# Designing a binder for a spider BEN domain protein

The target is a BEN domain-containing protein from the spider *Araneus ventricosus*. The binder covers a surface built from several pieces of the chain: the first few residues (M1 to P5), a long helical stretch that includes D72, N76, R79, F80 and E90, and a nearby patch around S98, T99 and M103. It mixes greasy side chains with charged ones, so a binder must satisfy both.

Target sequence: MELAPGIFIKKDQWLKIASSKTMTVSRLTRNLAVSLWGSETLKGRCVTGTACRRFKKNGIEAKRALTPIKVDAVQNGLRFWLSEHQKKEEQEVLKLASTSTVMKMLSDKIMDLSKQQKNNL

The starting binder is a 71-residue minibinder. A loop at its beginning lies against the target's first residues, and two helices supply most of the other contacts.

Starting binder sequence: NFFSFLSEKKFFRYALLEFKELVKKLKKNGGKDKKIILDAKLAYENHSIYFKEFPSYRLNKLIKEFKKIVQ

Computed backbone of the complex, before any changes:
């Protein structure tokens, strides 16, 4: 399944995610992020260029920003799931899968993965 | 397949409607709320592929209004 131009997820992987009875917007966002980047790649990324520059300024290696077209794919996957599987109205889809909400959830996921890495040392 | 021609038009519709709401908020607060400015810039940047693919008079007017406010 193509979620954005040139960005694919396996159909069986999508069906497994979308058919879950406990799936939420936040959980789906995190699952799509892992599917499109991978957990190890996500640990090394930042959501915005400002965060990446701050790490470099503090003497830490600069992190690459999330690939914009993959971010768009996550948002499209959320909007599709909300409209076609959850049967949400257009205005509810816009509210629940807004750009700012998606960016925050991706940032929270990356932060959580980084905390797990530190705790497991 | 999520990204057929019909799906692309549907994703463009969501992108356009979100951007319209954000520009409306910018106009209402006179462009003084930094969070609304950031939200509008992110939406514009993340959806730019759809805005280039589906140009229109209404979209171009909306983009012009956005740029005038955020400079």
């Amino acid at each position: 399944m193509e979620l954005a131009p040139g960005i694919f997820i396996k159909k069986d992987q999508w069906l497994k995610i979308a058919s879950s009875k406990t799936m939420t917007v936040s959980r789906l966002t995190r699952n799509l992020a892992v599917s499109l980047w991978g957990s190890e790649t996500l640990k090394g990324r930042c959501v915005t260029g400002t965060a990446c520059r701050r790490f470099k300024k503090n003497g830490i290696e600069a992190k690459r920003a999330l690939t914009p077209i993959k971010v768009d794919a996550v948002q499209n996957g959320l909007r599709f799931w909300l409209s076609e599987h959850q049967k949400k109205e257009e205005q509810e889809v816009l509210k629940l899968a807004s750009t700012s909400t998606v960016m925050k959830m991706l940032s929270d996921k990356i932060m959580d993965l980084s905390k797990q890495q530190k705790n497991n040392l | 397949n999520f990204f057929s021609f019909l799906s692309e038009k549907k994703f463009f519709r969501y992108a356009l409607l979100e951007f319209k709401e954000l520009v409306k908020k910018l106009k209402k607060n006179g462009g003084k709320d930094k969070k609304i400015i950031l939200d509008a810039k992110l939406a514009y940047e993340n959806h730019s592929i759809y805005f280039k693919e589906f140009p229109s008079y209404r979209l171009n007017k909306l983009i012009k209004e956005f740029k005038k406010i955020v400079q």

Everything below, structures and outcomes alike, was computed by a structural model; it is plausible, but nobody has tested it in the lab.

## The opening loop and glutamate 18

The first mutant combined F3I, in the binder's opening loop, with E18D, on its first helix. Think of the pair as a predicted downgrade to binding, a plain one. The binder's F3 had rested on the target's E2, A4 and P5; I3 kept only a backbone hydrogen bond to E2. E18 had paired with the target's R79 and hydrogen-bonded to T99. D18 kept the T99 bonds but lost the R79 salt bridge, perhaps because aspartate is shorter. The two changes can't be separated here, and the working design stayed as it was.

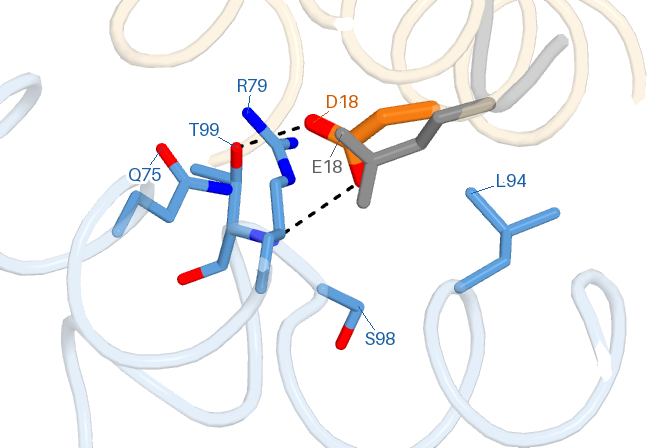
The E18D change, with the old side chain in gray, the new one in orange, and target residues Q75, R79, L94, S98 and T99 in blue. Dashes in these pictures mark polar contacts in a single prediction; the discussion ignores those that don't recur across predictions.

The next mutant changed E18 alone, to glutamine: E18Q. Introducing it into the binder was predicted to decrease affinity for the target, and by a lot. The model could no longer place the binder with any certainty, so there are no new contacts to compare. Glutamine is close to glutamate in size but carries no charge, so the likely loss is the salt bridge with the target's R79. E18 was kept.

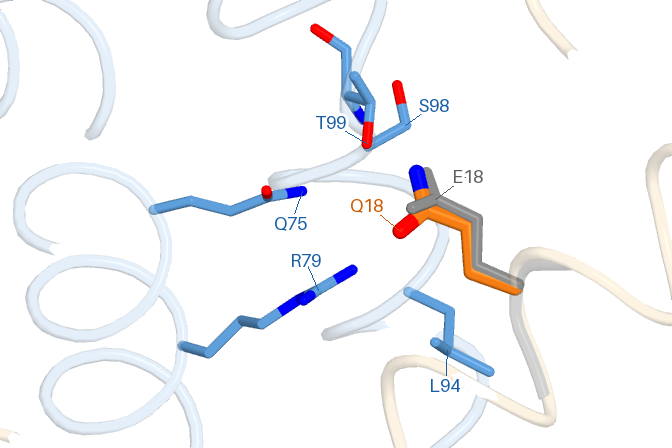
The E18Q change, shown with target residues Q75, R79, L94, S98 and T99.

## The outer first helix and position 42

The next mutant paired F11S, on the first helix, with L42I, on the second. Put simply, the model expected this binder to stick to the target about as well as before. F11 had packed against the target's N76, and S11 only grazed it. I42 kept L42's contact with M103 and added T99. The small loss and small gain may have offset each other, though the pair can't show that. Neither change was carried forward.

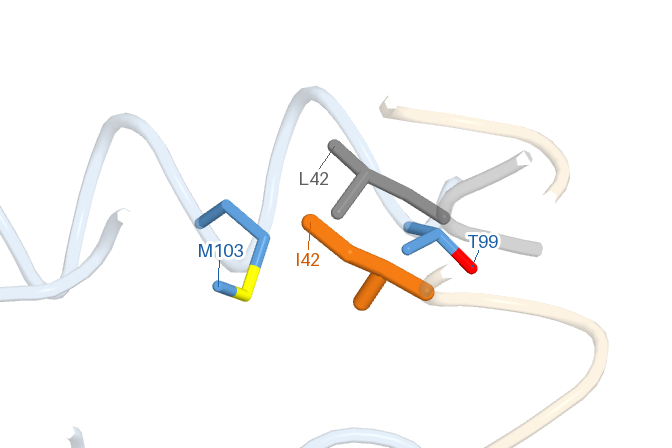
The L42I change, shown with target residues T99 and M103.

K10E came next, reversing a charge on the first helix. Think of it as a severe downgrade to binding, as predicted. The binder's K10 had formed a salt bridge with the target's E84. With glutamate there, the model found no docking arrangement it could trust. Two negative charges repel, which probably explains the harm. K10 stayed.

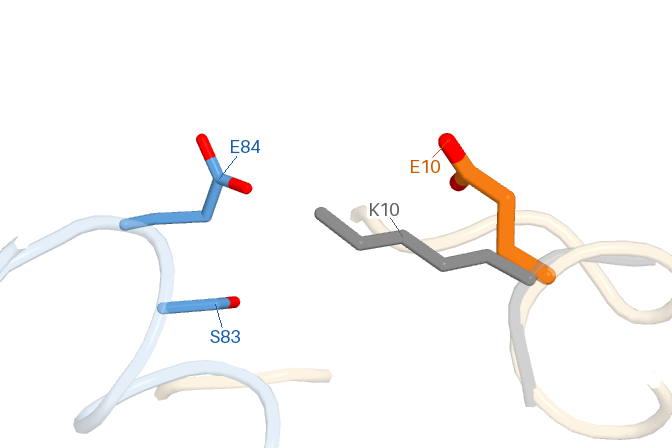
The K10E change, shown with target residues S83 and E84.

A double mutant then put leucine at neighboring positions, K10L and F11L. Introducing both left the predicted affinity for the target roughly unchanged. L10 gave up the salt bridge and made only slight contact with the target's S83 and E84, while L11 still packed on N76. Alongside the previous mutant, this suggests that a negative charge at position 10 does more harm than a missing positive one. The working design was not altered.

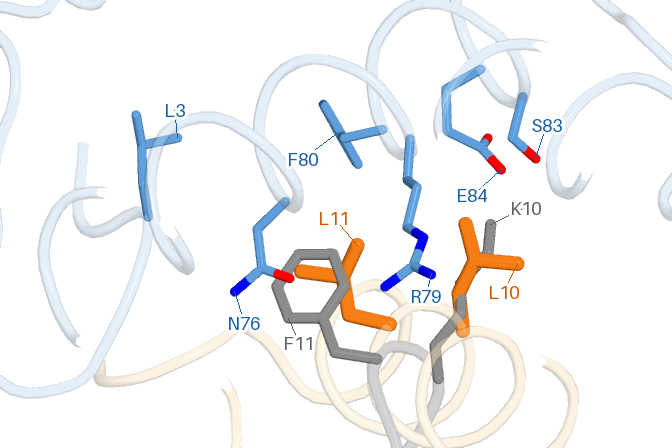
The K10L and F11L changes, shown with target residues L3, N76, R79, F80, S83 and E84.

## Back to the loop, and into the first helix

F3K returned to the opening loop. Put simply, it was predicted to make this binder stick to the target far less tightly. F3's packing on the target's E2, A4 and P5 disappeared, along with its backbone hydrogen bond to E2; K3 had only faint contact with E2 and F8. Farther away, the binder's L42 and I49 also lost their contacts with M103 and P5. Lysine lacks the broad, greasy ring that phenylalanine offered, a likely reason for the drop. F3 remained.

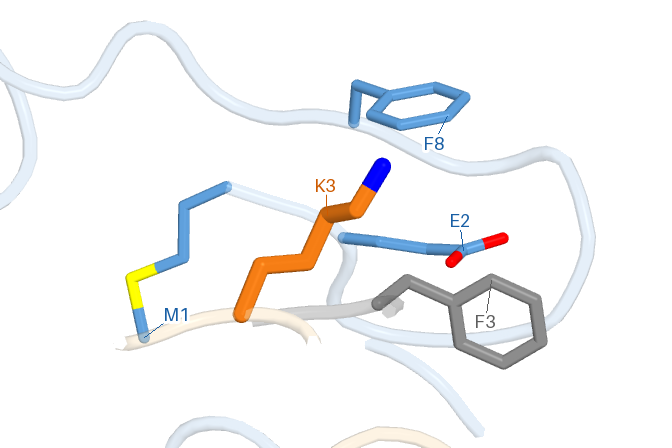
The F3K change, shown with target residues M1, E2 and F8.

L17R placed a charge in the middle of the first helix. Think of L17R as a large downgrade to binding, in the model's estimate. On paper the contacts looked respectable: R17 still packed on the target's E90 and L94, and even formed a salt bridge with E90. But the binder's R13 lost its own salt bridge with E90, so one pairing replaced another. Putting a charge beside greasy L94 may also have been costly. L17 was retained.

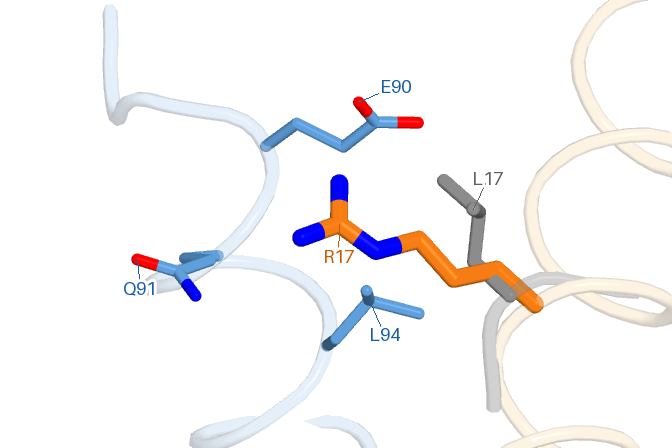
The L17R change, shown with target residues E90, Q91 and L94.

F3E tested the opposite charge in the loop. Introducing it into the binder decreased its predicted affinity for the target, plainly but less drastically than F3K. E3 found a salt bridge with the target's K11, yet gave up F3's packing on E2, A4 and P5. The new charge pair apparently did not make up for the lost greasy surface. F3 stayed in place.

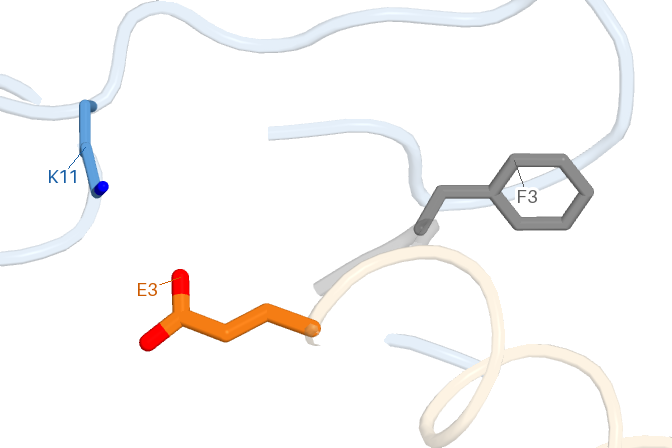
The F3E change, shown with target residue K11.

E18L swapped the first helix's glutamate for a greasy side chain of similar size. Put simply, the model had this binder sticking to the target far less tightly. Again it gave no dependable placement. Leucine can neither pair with the target's R79 nor hydrogen-bond to T99 through its side chain, so both of E18's polar roles were probably lost. E18 was kept.

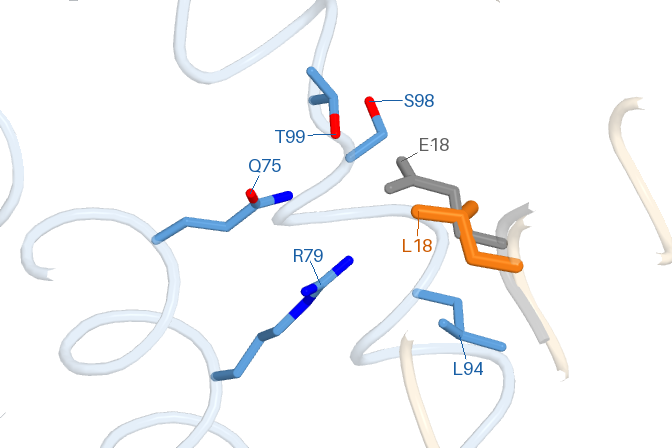
The E18L change, shown with target residues Q75, R79, L94, S98 and T99.

## The second helix and the loop beside it

I49Y altered a second-helix residue facing the target's P5. Think of I49Y as a predicted upgrade to binding, and a clear one. Y49 held the same contact with P5 that I49 had made, while the binder's F3 newly reached the target's M1 and F80. Aromatic rings often sit well against proline, which may be why tyrosine suits this spot. I49Y was carried forward into the working design.

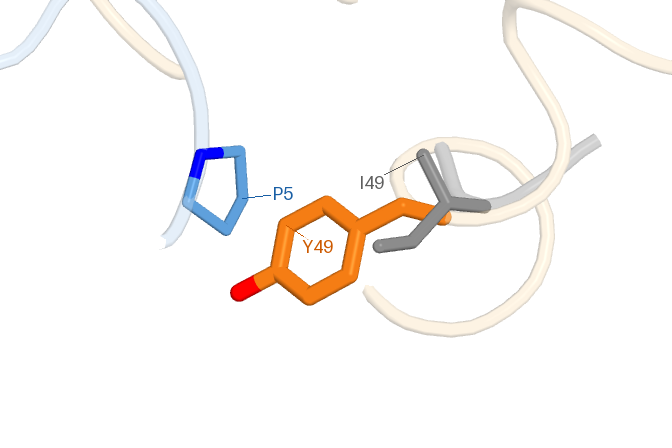
The I49Y change, shown with target residue P5.

The next mutant joined F5M, in the opening loop, to L42F, on the second helix. Introducing the two into the binder increased its predicted affinity for the target, again clearly. Neither F5 nor M5 had a lasting contact with the target at this stage. L42 had packed on T48 and M103; F42 kept both and added V47. The binder's K35 also gained a hydrogen bond to S100. Phenylalanine's larger greasy surface is a plausible contributor, but the changes were not tested apart. Both joined the working design.

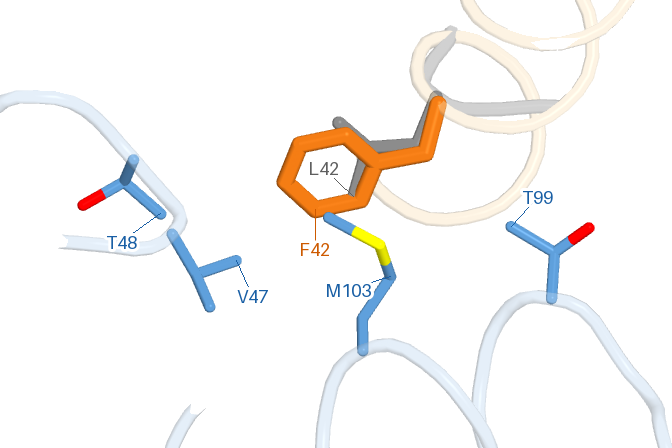
The L42F change, shown with target residues V47, T48, T99 and M103.

## Charges along the first helix

R13F removed a positive charge from the first helix. Put simply, it was expected to make this binder stick to the target much less tightly. R13 had formed a salt bridge with the target's E90; F13 still leaned on E90 but could not pair with its charge. That lost attraction is the likeliest cause. R13 was kept.

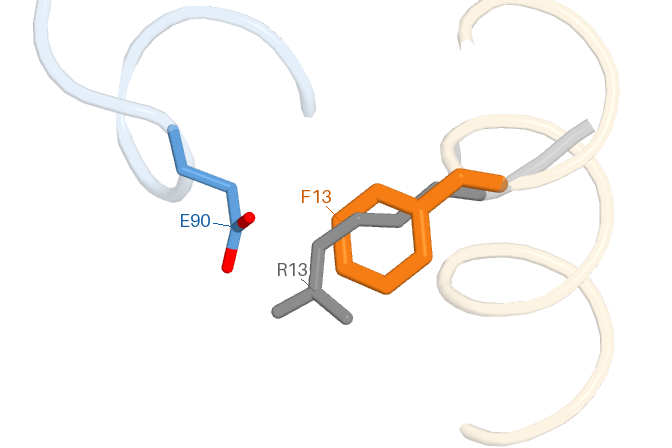
The R13F change, shown with target residue E90.

F11R added a positive charge two positions earlier. Think of F11R as an upgrade to binding, the model's clear preference here. F11 had packed on the target's N76 and F80. R11 kept N76, let go of F80, and formed a salt bridge with E2. Meanwhile the binder's M5, idle until now, packed on M1, L3 and W14. The attraction between arginine and E2 probably helped. F11R entered the working design.

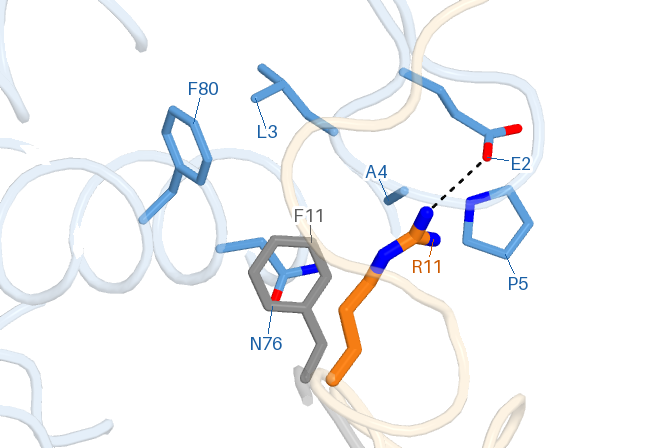
The F11R change, shown with target residues E2, L3, A4, P5, N76 and F80.

E18L was then tried again, now in the improved background. Introducing it still sharply decreased the binder's predicted affinity for the target. As before, the model could not settle on a docked arrangement. The changes made elsewhere evidently did not replace what E18 offers R79 and T99. Glutamate stayed.

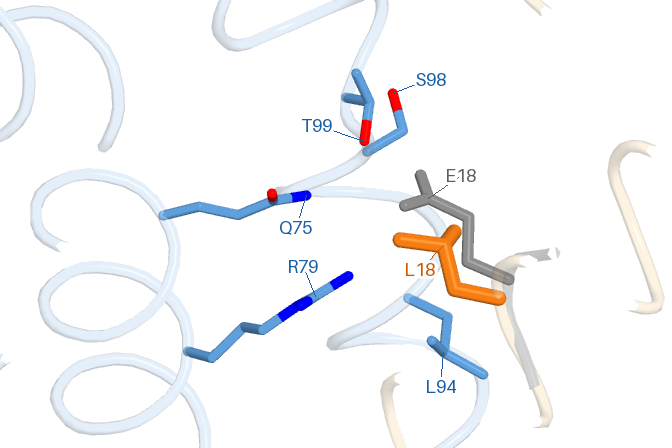
The E18L change in the updated design, shown with target residues Q75, R79, L94, S98 and T99.

## The loop and the helix core once more

S4D put a negative charge in the opening loop. Put simply, this binder was predicted to stick to the target about as well as before. S4 had only brushed the target's E2, and D4 only brushed M1 and F80. With so little contact either way, a small effect makes sense. S4 was left alone.

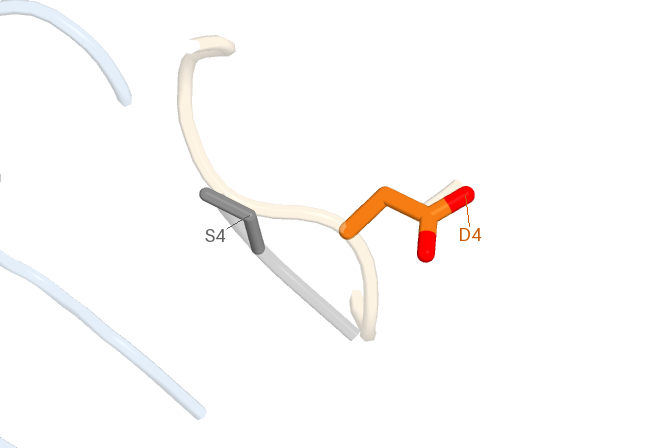
The S4D change, with no target residue close enough to be drawn.

The next mutant coupled M5F, in the loop, with R11A, on the first helix. Think of the combination as a downgrade to binding, plain in the predictions. F5 packed on the target's L3, N76, G77 and F80 but lost M5's contacts with M1 and W14 and its backbone hydrogen bond to E2. A11 lost the salt bridge with E2 and nearly all contact with N76. Alanine's lack of charge is a likely part of the cost, but the share of each change is unknown. M5 and R11 both stayed.

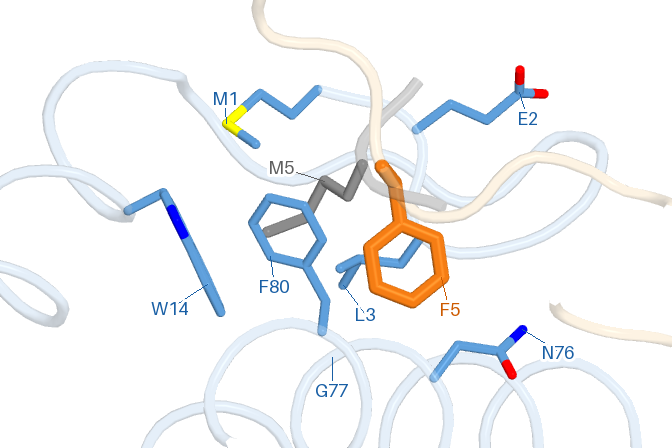
The M5F change, shown with target residues M1, E2, L3, W14, N76, G77 and F80.

L17V trimmed the greasy side chain in the middle of the first helix. Introducing it left the binder's predicted affinity for the target about the same. V17 still packed on L94 but no longer on E90. Valine is smaller yet just as nonpolar, which may be enough here. L17 was retained.

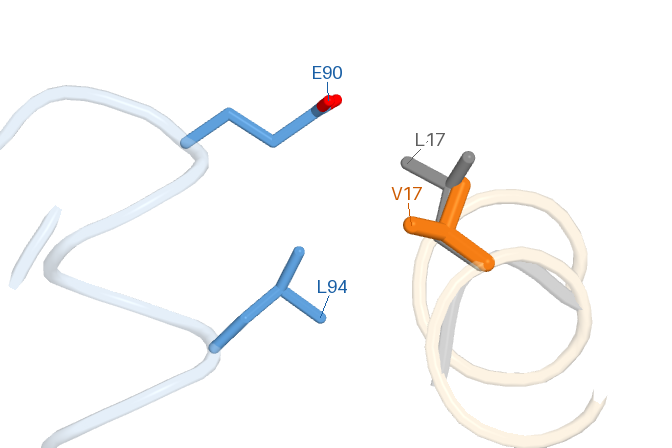
The L17V change, shown with target residues E90 and L94.

## The finished binder

The best design overall carries four changes from the start: F5M, F11R, L42F and I49Y. Its predicted binding is far better than the starting binder's, and the model is confident in how it docks.

Final binder sequence: NFFSMLSEKKRFRYALLEFKELVKKLKKNGGKDKKIILDAKFAYENHSYYFKEFPSYRLNKLIKEFKKIVQ

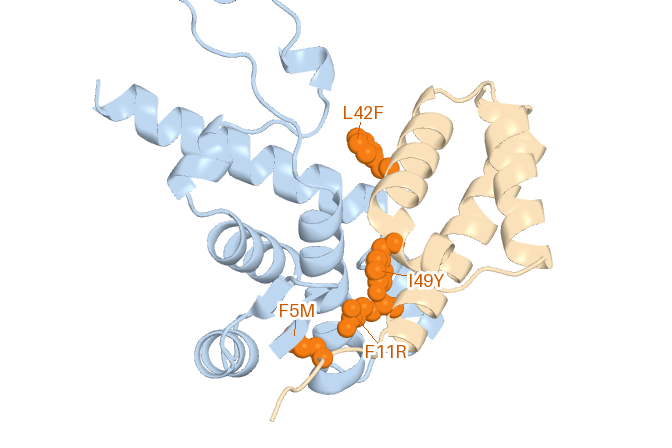
The whole final complex, with the target in pale blue, the binder in pale orange, and the side chains that differ from the start as orange spheres.

## What this target wants from a binder

The predictions favor a first helix whose charges match the target's. Position 18 wants glutamate, which pairs with R79 and bonds to T99; glutamine and leucine both fared very badly, and aspartate was in a losing pair. Position 13 wants arginine for E90. Position 11 does best with arginine, which can reach E2, although serine and leucine in place of the original phenylalanine were tolerated within double mutants. Position 10 should avoid a negative charge near E84, while leucine looked acceptable there alongside F11L.

Between these charges, position 17 should stay greasy against L94: valine matched leucine, but arginine did great harm. In the loop, position 3 favors phenylalanine against E2, A4 and P5. Either charge there hurt, and isoleucine appeared only in a losing pair. Methionine at position 5 now fills the pocket of contacts with M1, L3, W14 and F80, though its own effect was never isolated.

On the second helix, the predictions favor tyrosine at position 49 against P5, and probably phenylalanine at position 42 against V47, T48 and M103, with the doubt that it arrived together with F5M. The broader lesson is to match each charge on this target with its opposite, keep greasy positions greasy, and be wary of trading one for the other, even when a new salt bridge seems to justify it.